# Side-chain replacements in a minibinder for a DOMON domain

The target was a DOMON domain-containing protein from Portibacter lacus.

Target sequence: MTILNTGVSYNNIISKNGMTVEWIFLDEKNIKFKVTSPEKGWVAIGLNTENELVGSNLIMAAVSDKQNLISDRYIVDFGDHQSVVSLGAESQVELISAVEGKKGTVVEFILKTKTLDEYHFNIARKQKFYLVMAYSREDDFSHHSAMRTSVEIIF

Starting binder sequence: MSEEDRKLLKFVIKLGFLGPPTPEYYAKLMEIFRLLVAASREAGRPLTEDEADALFNEYFERVVDGR

All structures and binding changes described here were predicted by computer, and none was measured in the laboratory.

## Mutant 1: E61→F

Binder E61, in helix 3, formed a salt bridge with target R137. In the prediction, E61→F looked like a step backward from the starting design, which remained the current lead. The mutant could not be placed reliably on the target, probably because phenylalanine has no negative charge to pair with the arginine.

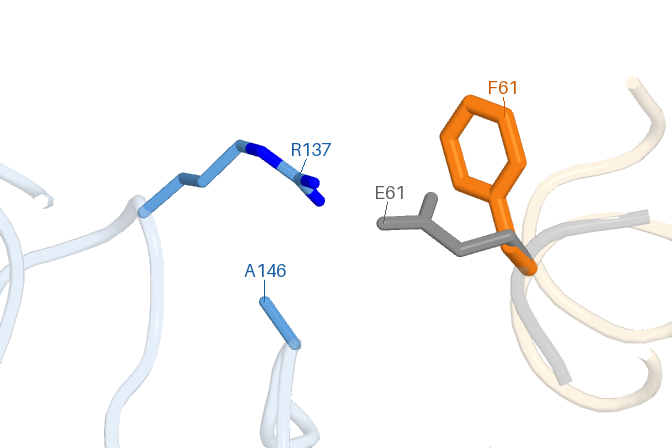
E61→F near target R137 and A146, with the old side chain gray, the new one orange and target residues blue. Throughout, dashed lines are the polar contacts of just the one model drawn; the text follows the consensus of the predictions, so the two can differ.

## Mutant 2: L15→A

Binder L15, in helix 1, rested against target R148 and T149. The binder carrying L15→A underperformed the current lead in predicted binding and was set aside. Its position on the target was uncertain. Alanine's methyl group may have been too short to cover the surface that leucine reached.

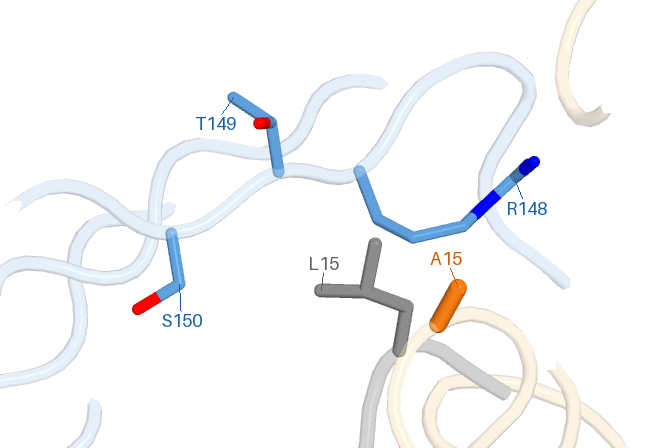
L15→A near target R148, T149 and S150.

## Mutant 3: F17→Y and D65→K

Binder F17, in helix 1, lay against target L53, I75 and F78. In helix 3, D65 made a salt bridge with target R137 and both hydrogen-bonded and packed with H144. Against the current lead, the pair lost heavily on predicted binding and was dropped.

No dependable complex emerged. Tyrosine brought a hydroxyl to a hydrophobic patch, and lysine reversed the charge facing R137, so either could have been responsible.

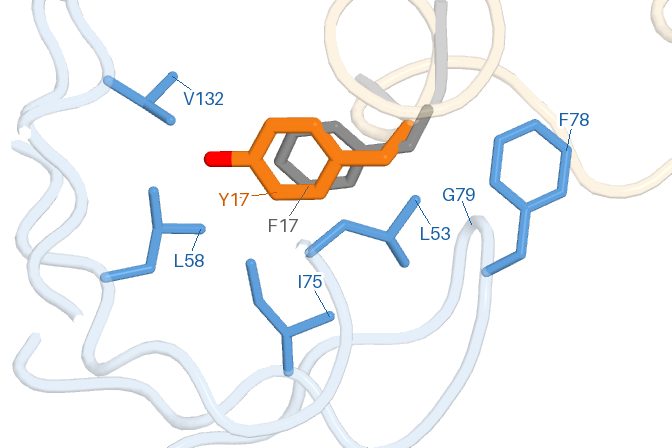
F17→Y near target L53, L58, I75 and F78.

## Mutant 4: D50→E

Binder D50, in helix 3, only grazed target K16. Predicted binding after D50→E remained comparable, and the current lead stood. The glutamate made no lasting contact, suggesting that extra reach offered little when the charge stayed the same.

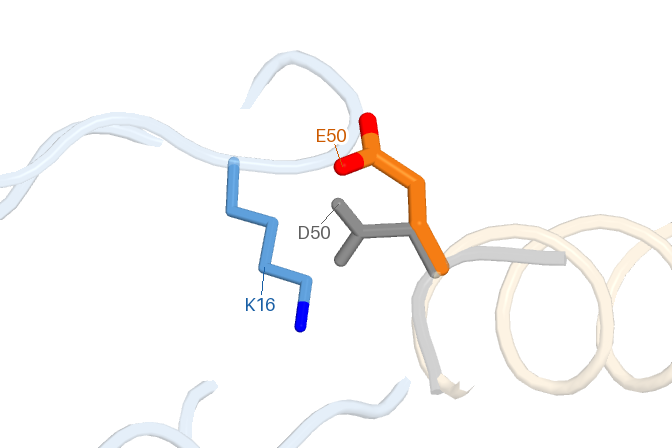
D50→E near target K16.

## Mutant 5: N57→K, D65→N and R67→Q

Binder N57, in helix 3, hydrogen-bonded to the backbone and side chain of target R148. D65 engaged target R137 and H144, while loop residue R67 lay against R137 despite their like charges. These replacements seemed to leave predicted affinity far lower and were not kept.

The binding mode became unclear. Any relief from removing R67 was perhaps outweighed by losing the D65 charge or placing a lysine beside R148.

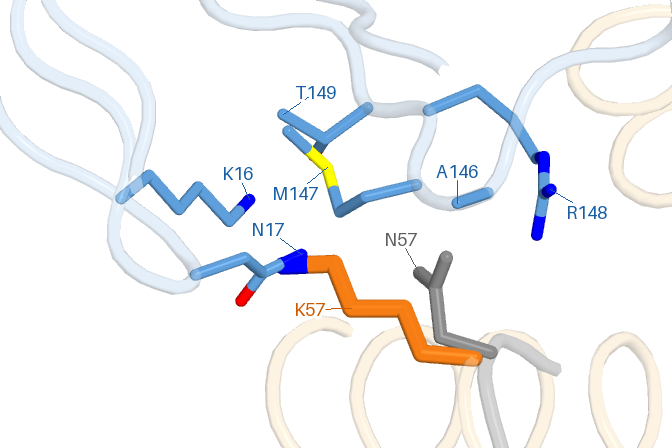
N57→K, overlaid on the earlier design's pose, near target N17, M147 and R148.

## Mutant 6: Y26→F

Binder Y26, in helix 2, leaned on target F78. As far as predicted binding went, Y26→F was neutral, and tyrosine stayed. The phenylalanine did not touch the target consistently, so neither the hydroxyl nor this contact appeared essential.

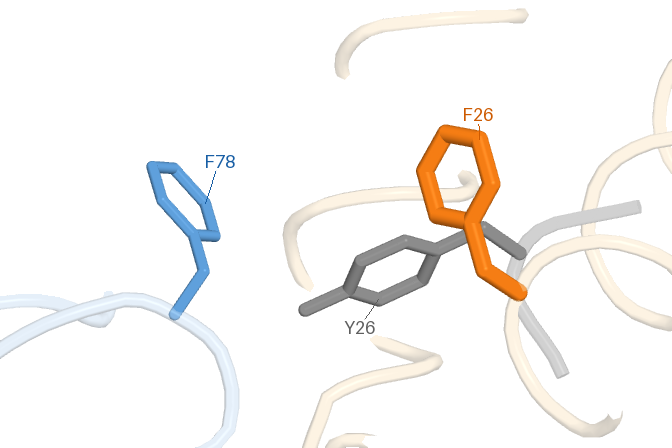
Y26→F near target F78.

## Mutant 7: F17→M

The ring of binder F17 sat on target L53, I75 and F78. The F17→M mutant looked like an improvement in the prediction and became the current lead.

Methionine touched L53, V54 and F78, and its backbone hydrogen-bonded to that of target G79. Binder Y25 also reached F78, although L18 lost a backbone hydrogen bond to target S145. A flexible hydrophobic chain may have fitted this patch better than a rigid ring.

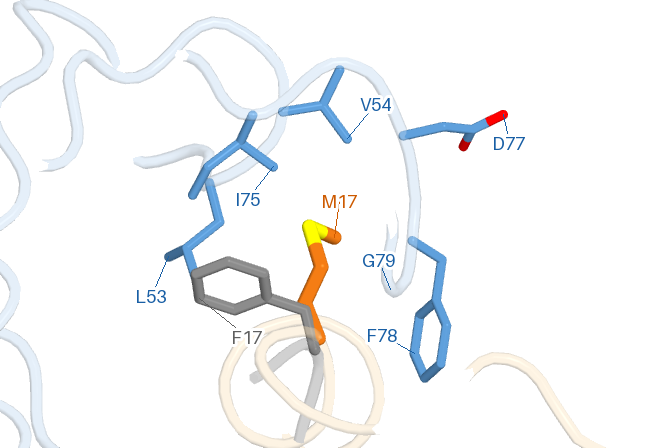
F17→M near target L53, V54, I75, F78 and G79.

## Mutant 8: Y26→L, F60→I and D65→N

Binder Y26 touched target F78, F60 in helix 3 lay against H144 and R148, and D65 bonded with R137 and H144. The binder carrying all three replacements fell far short of the current lead in predicted binding and was discarded.

It had no well-defined placement. Two rings and a negative charge had gone together, and their effects could not be separated.

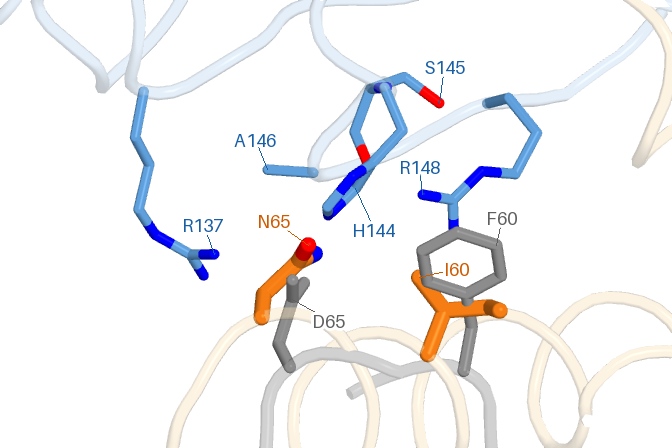
D65→N and F60→I, overlaid on the earlier design's pose, near target R137, H144 and R148.

## Mutant 9: D50→T and F56→Q

In the current lead, binder D50 formed a salt bridge with target K16, and F56 in helix 3 rested on R148. Against that design, this mutant lost by a wide margin on predicted binding and was rejected.

Its orientation was unresolved. An aromatic face suits the flat, charged end of arginine, so losing F56 may have mattered, as may losing the salt bridge.

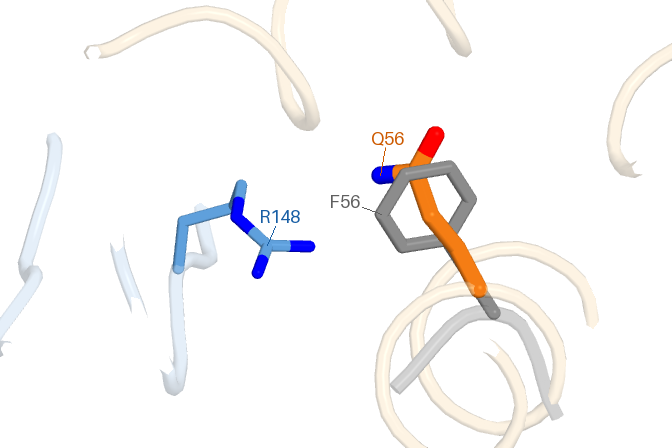
F56→Q near target R148.

## Mutant 10: E61→Y

Binder E61 still paired with target R137. Predicted binding after E61→Y deteriorated sharply, and glutamate was retained. As with phenylalanine, no convincing complex formed. Even a ring able to hydrogen-bond apparently could not substitute for the compact, charged carboxylate.

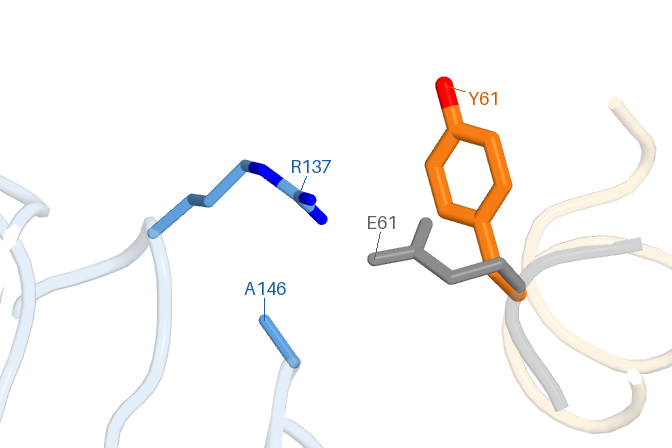
E61→Y near target R137 and A146.

## Mutant 11: N57→F

Binder N57 hydrogen-bonded with target R148, including its backbone. N57→F seemed to leave predicted affinity where it was and was not adopted. The ring settled against target N17 and M147, and binder D53 gained packing against target K16. The new packing plausibly made up for the lost hydrogen bonds.

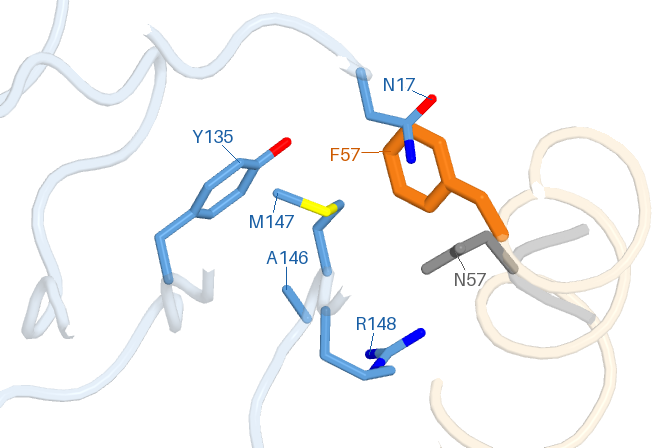
N57→F near target N17, M147 and R148.

## Mutant 12: D50→L and F60→K

Binder D50 paired with target K16, and F60 covered H144 and R148. For predicted binding, these replacements were strongly detrimental, so the current lead was unchanged. The mutant found no reliable position. It had lost an acid and gained a positive charge near R148, and either could have disfavored this basic surface.

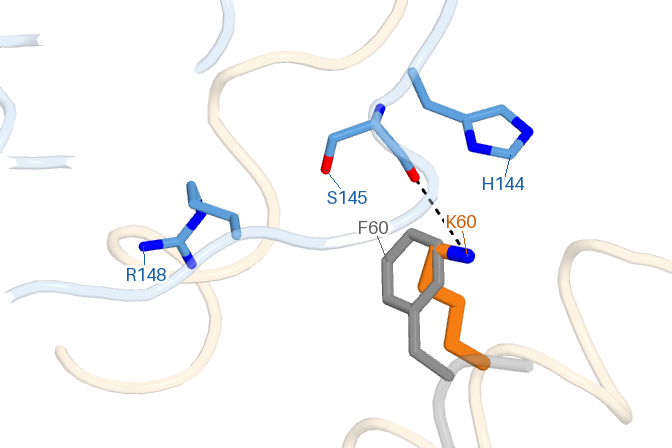
F60→K near target H144, S145 and R148.

## Mutant 13: S40→A and F60→H

Binder S40, in helix 2, had no persistent target contact, whereas F60 touched H144 and R148. The double mutant looked like a step forward in the prediction and took over as the current lead.

Histidine preserved that packing and added a hydrogen bond to R148, while binder D65 regained packing against H144. A40 made no steady contact. A ring that can also hydrogen-bond offered a plausible explanation, but neither replacement was tested alone.

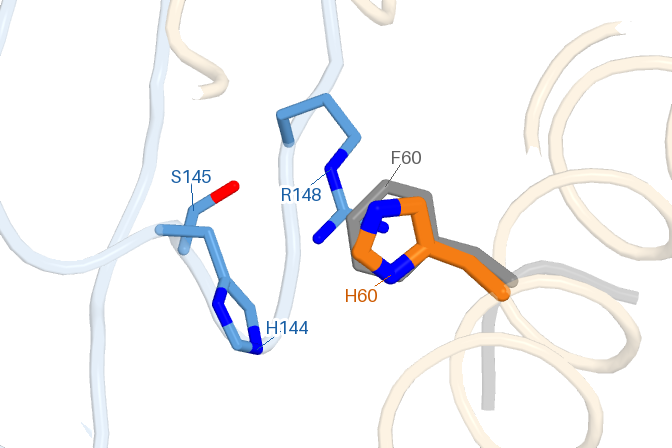
F60→H near target H144, S145 and R148.

## Mutant 14: P21→A

Binder P21, in the loop between helices 1 and 2, touched target G79. The binder carrying P21→A outperformed the current lead in predicted binding and replaced it. Alanine lay against target F78 instead, while binder H60 lost its packing on H144. Removing proline's backbone constraint may have let the loop settle around F78.

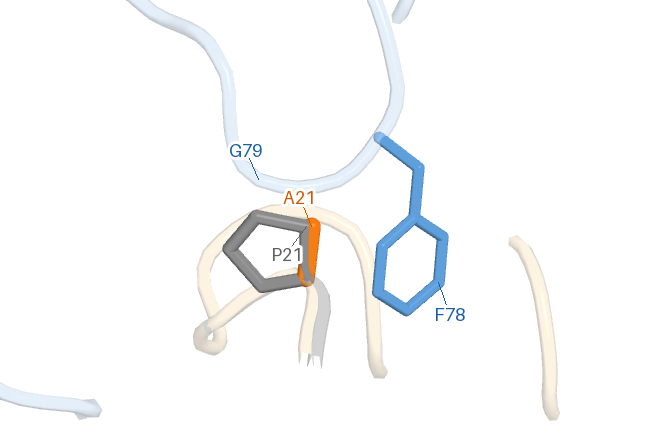
P21→A near target F78 and G79.

## Mutant 15: S2→T and E4→S

Binder S2, in the N-terminal loop, and E4, in helix 1, made no regular contact with the target. Against the current lead, the mutant tied on predicted binding and was not carried forward. The new residues also stayed clear of the interface, which probably explained the tie.

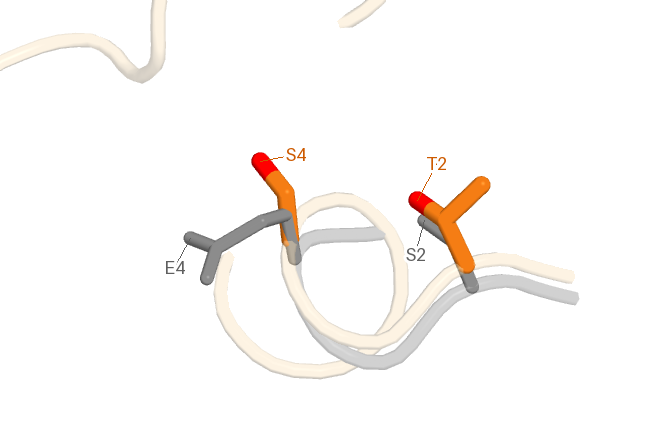
S2→T and E4→S, with no target residue close enough to be drawn.

## Mutant 16: K10→A, L15→Q and Y26→F

Binder K10, in helix 1, had no stable target contact. L15 touched target R148 and T149, and Y26 touched F78. Predicted binding after these replacements improved, and the mutant became the current lead.

A10 stayed off the interface, Q15 rested on R148, and F26 kept the F78 contact. Binder H60 returned to target H144, while D53 lost a salt bridge with K16. Unlike alanine, glutamine was presumably long enough to stand in for leucine. The contacts did not clearly explain the gain, and no single replacement could be credited.

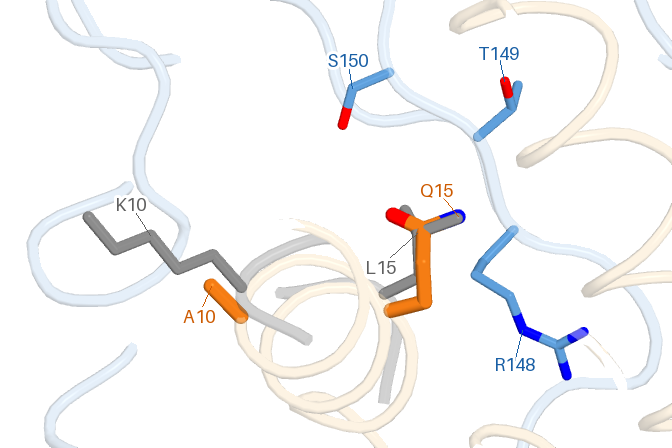
L15→Q and K10→A, with target R148, T149 and S150.

## Mutant 17: L18→Q

Binder L18, in the loop after helix 1, nestled against target L58. L18→Q seemed to leave predicted affinity much lower, and leucine was kept. No trustworthy arrangement was found. Burying an amide in a hydrophobic site probably cost it the hydrogen bonds it would make with water.

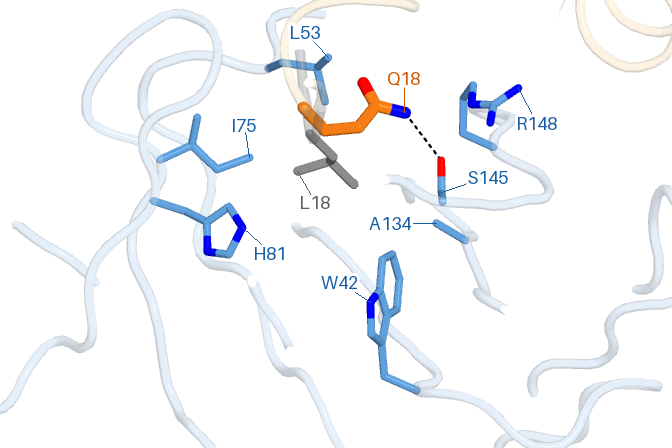
L18→Q near target W42, L53, I75 and H81.

## Mutant 18: D53→P

Binder D53, in helix 3, hydrogen-bonded to target N17 and T149. As far as predicted binding went, D53→P was severely detrimental and was not retained.

Proline made no steady contact, and the interface shifted. Binder A21 and F26 left target F78, and D50 lost its salt bridge with K16. Binder P20 and Y25 met target H144, and K14 hydrogen-bonded to the backbone of N51. Besides removing the aspartate's hydrogen bonds, proline may have distorted the helix.

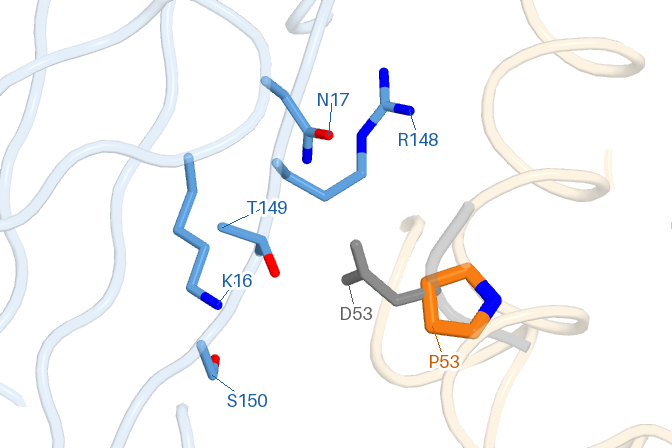
D53→P near target K16, N17 and T149.

## The final design and the target's preferences

The best design overall was mutant 16, which carried K10→A, L15→Q, F17→M, P21→A, S40→A, Y26→F and F60→H. It was predicted to bind far better than the starting design, with a confidently modelled interface.

Final binder sequence: MSEEDRKLLAFVIKQGMLGPATPEYFAKLMEIFRLLVAAAREAGRPLTEDEADALFNEYHERVVDGR

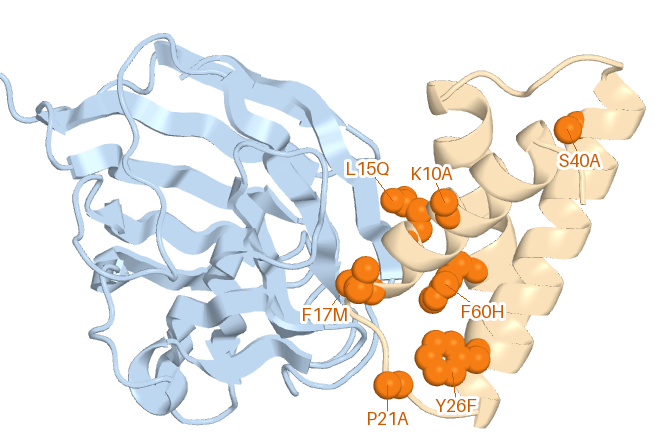
The final complex, with the target pale blue, the binder pale orange and side chains that differ from the start as orange spheres.

The predictions favored hydrophobic coverage of target F78, supplied by binder I13, M17, A21, Y25, F26 and L29. Flexible methionine was preferred at binder position 17, beside target L53 and V54, and alanine over proline at 21. Position 18 favored leucine over glutamine against target L58.

Around target R148, the favored designs had a long side chain at binder position 15 and rings at 56 and 60, with histidine at 60 adding a hydrogen bond. Position 57 accepted either asparagine or phenylalanine. The predictions also favored keeping the acids: binder E61 and D65 facing target R137, D50 near K16, and D53 bonded to N17 and T149. The evidence was most direct for E61 and D53, since the others were neutralized or reversed only alongside further replacements.

The predictions argued against aromatic residues at binder position 61, alanine at 15, glutamine at 18 and proline at 53. Less certainly, they discouraged adding lysines opposite target R137 and R148.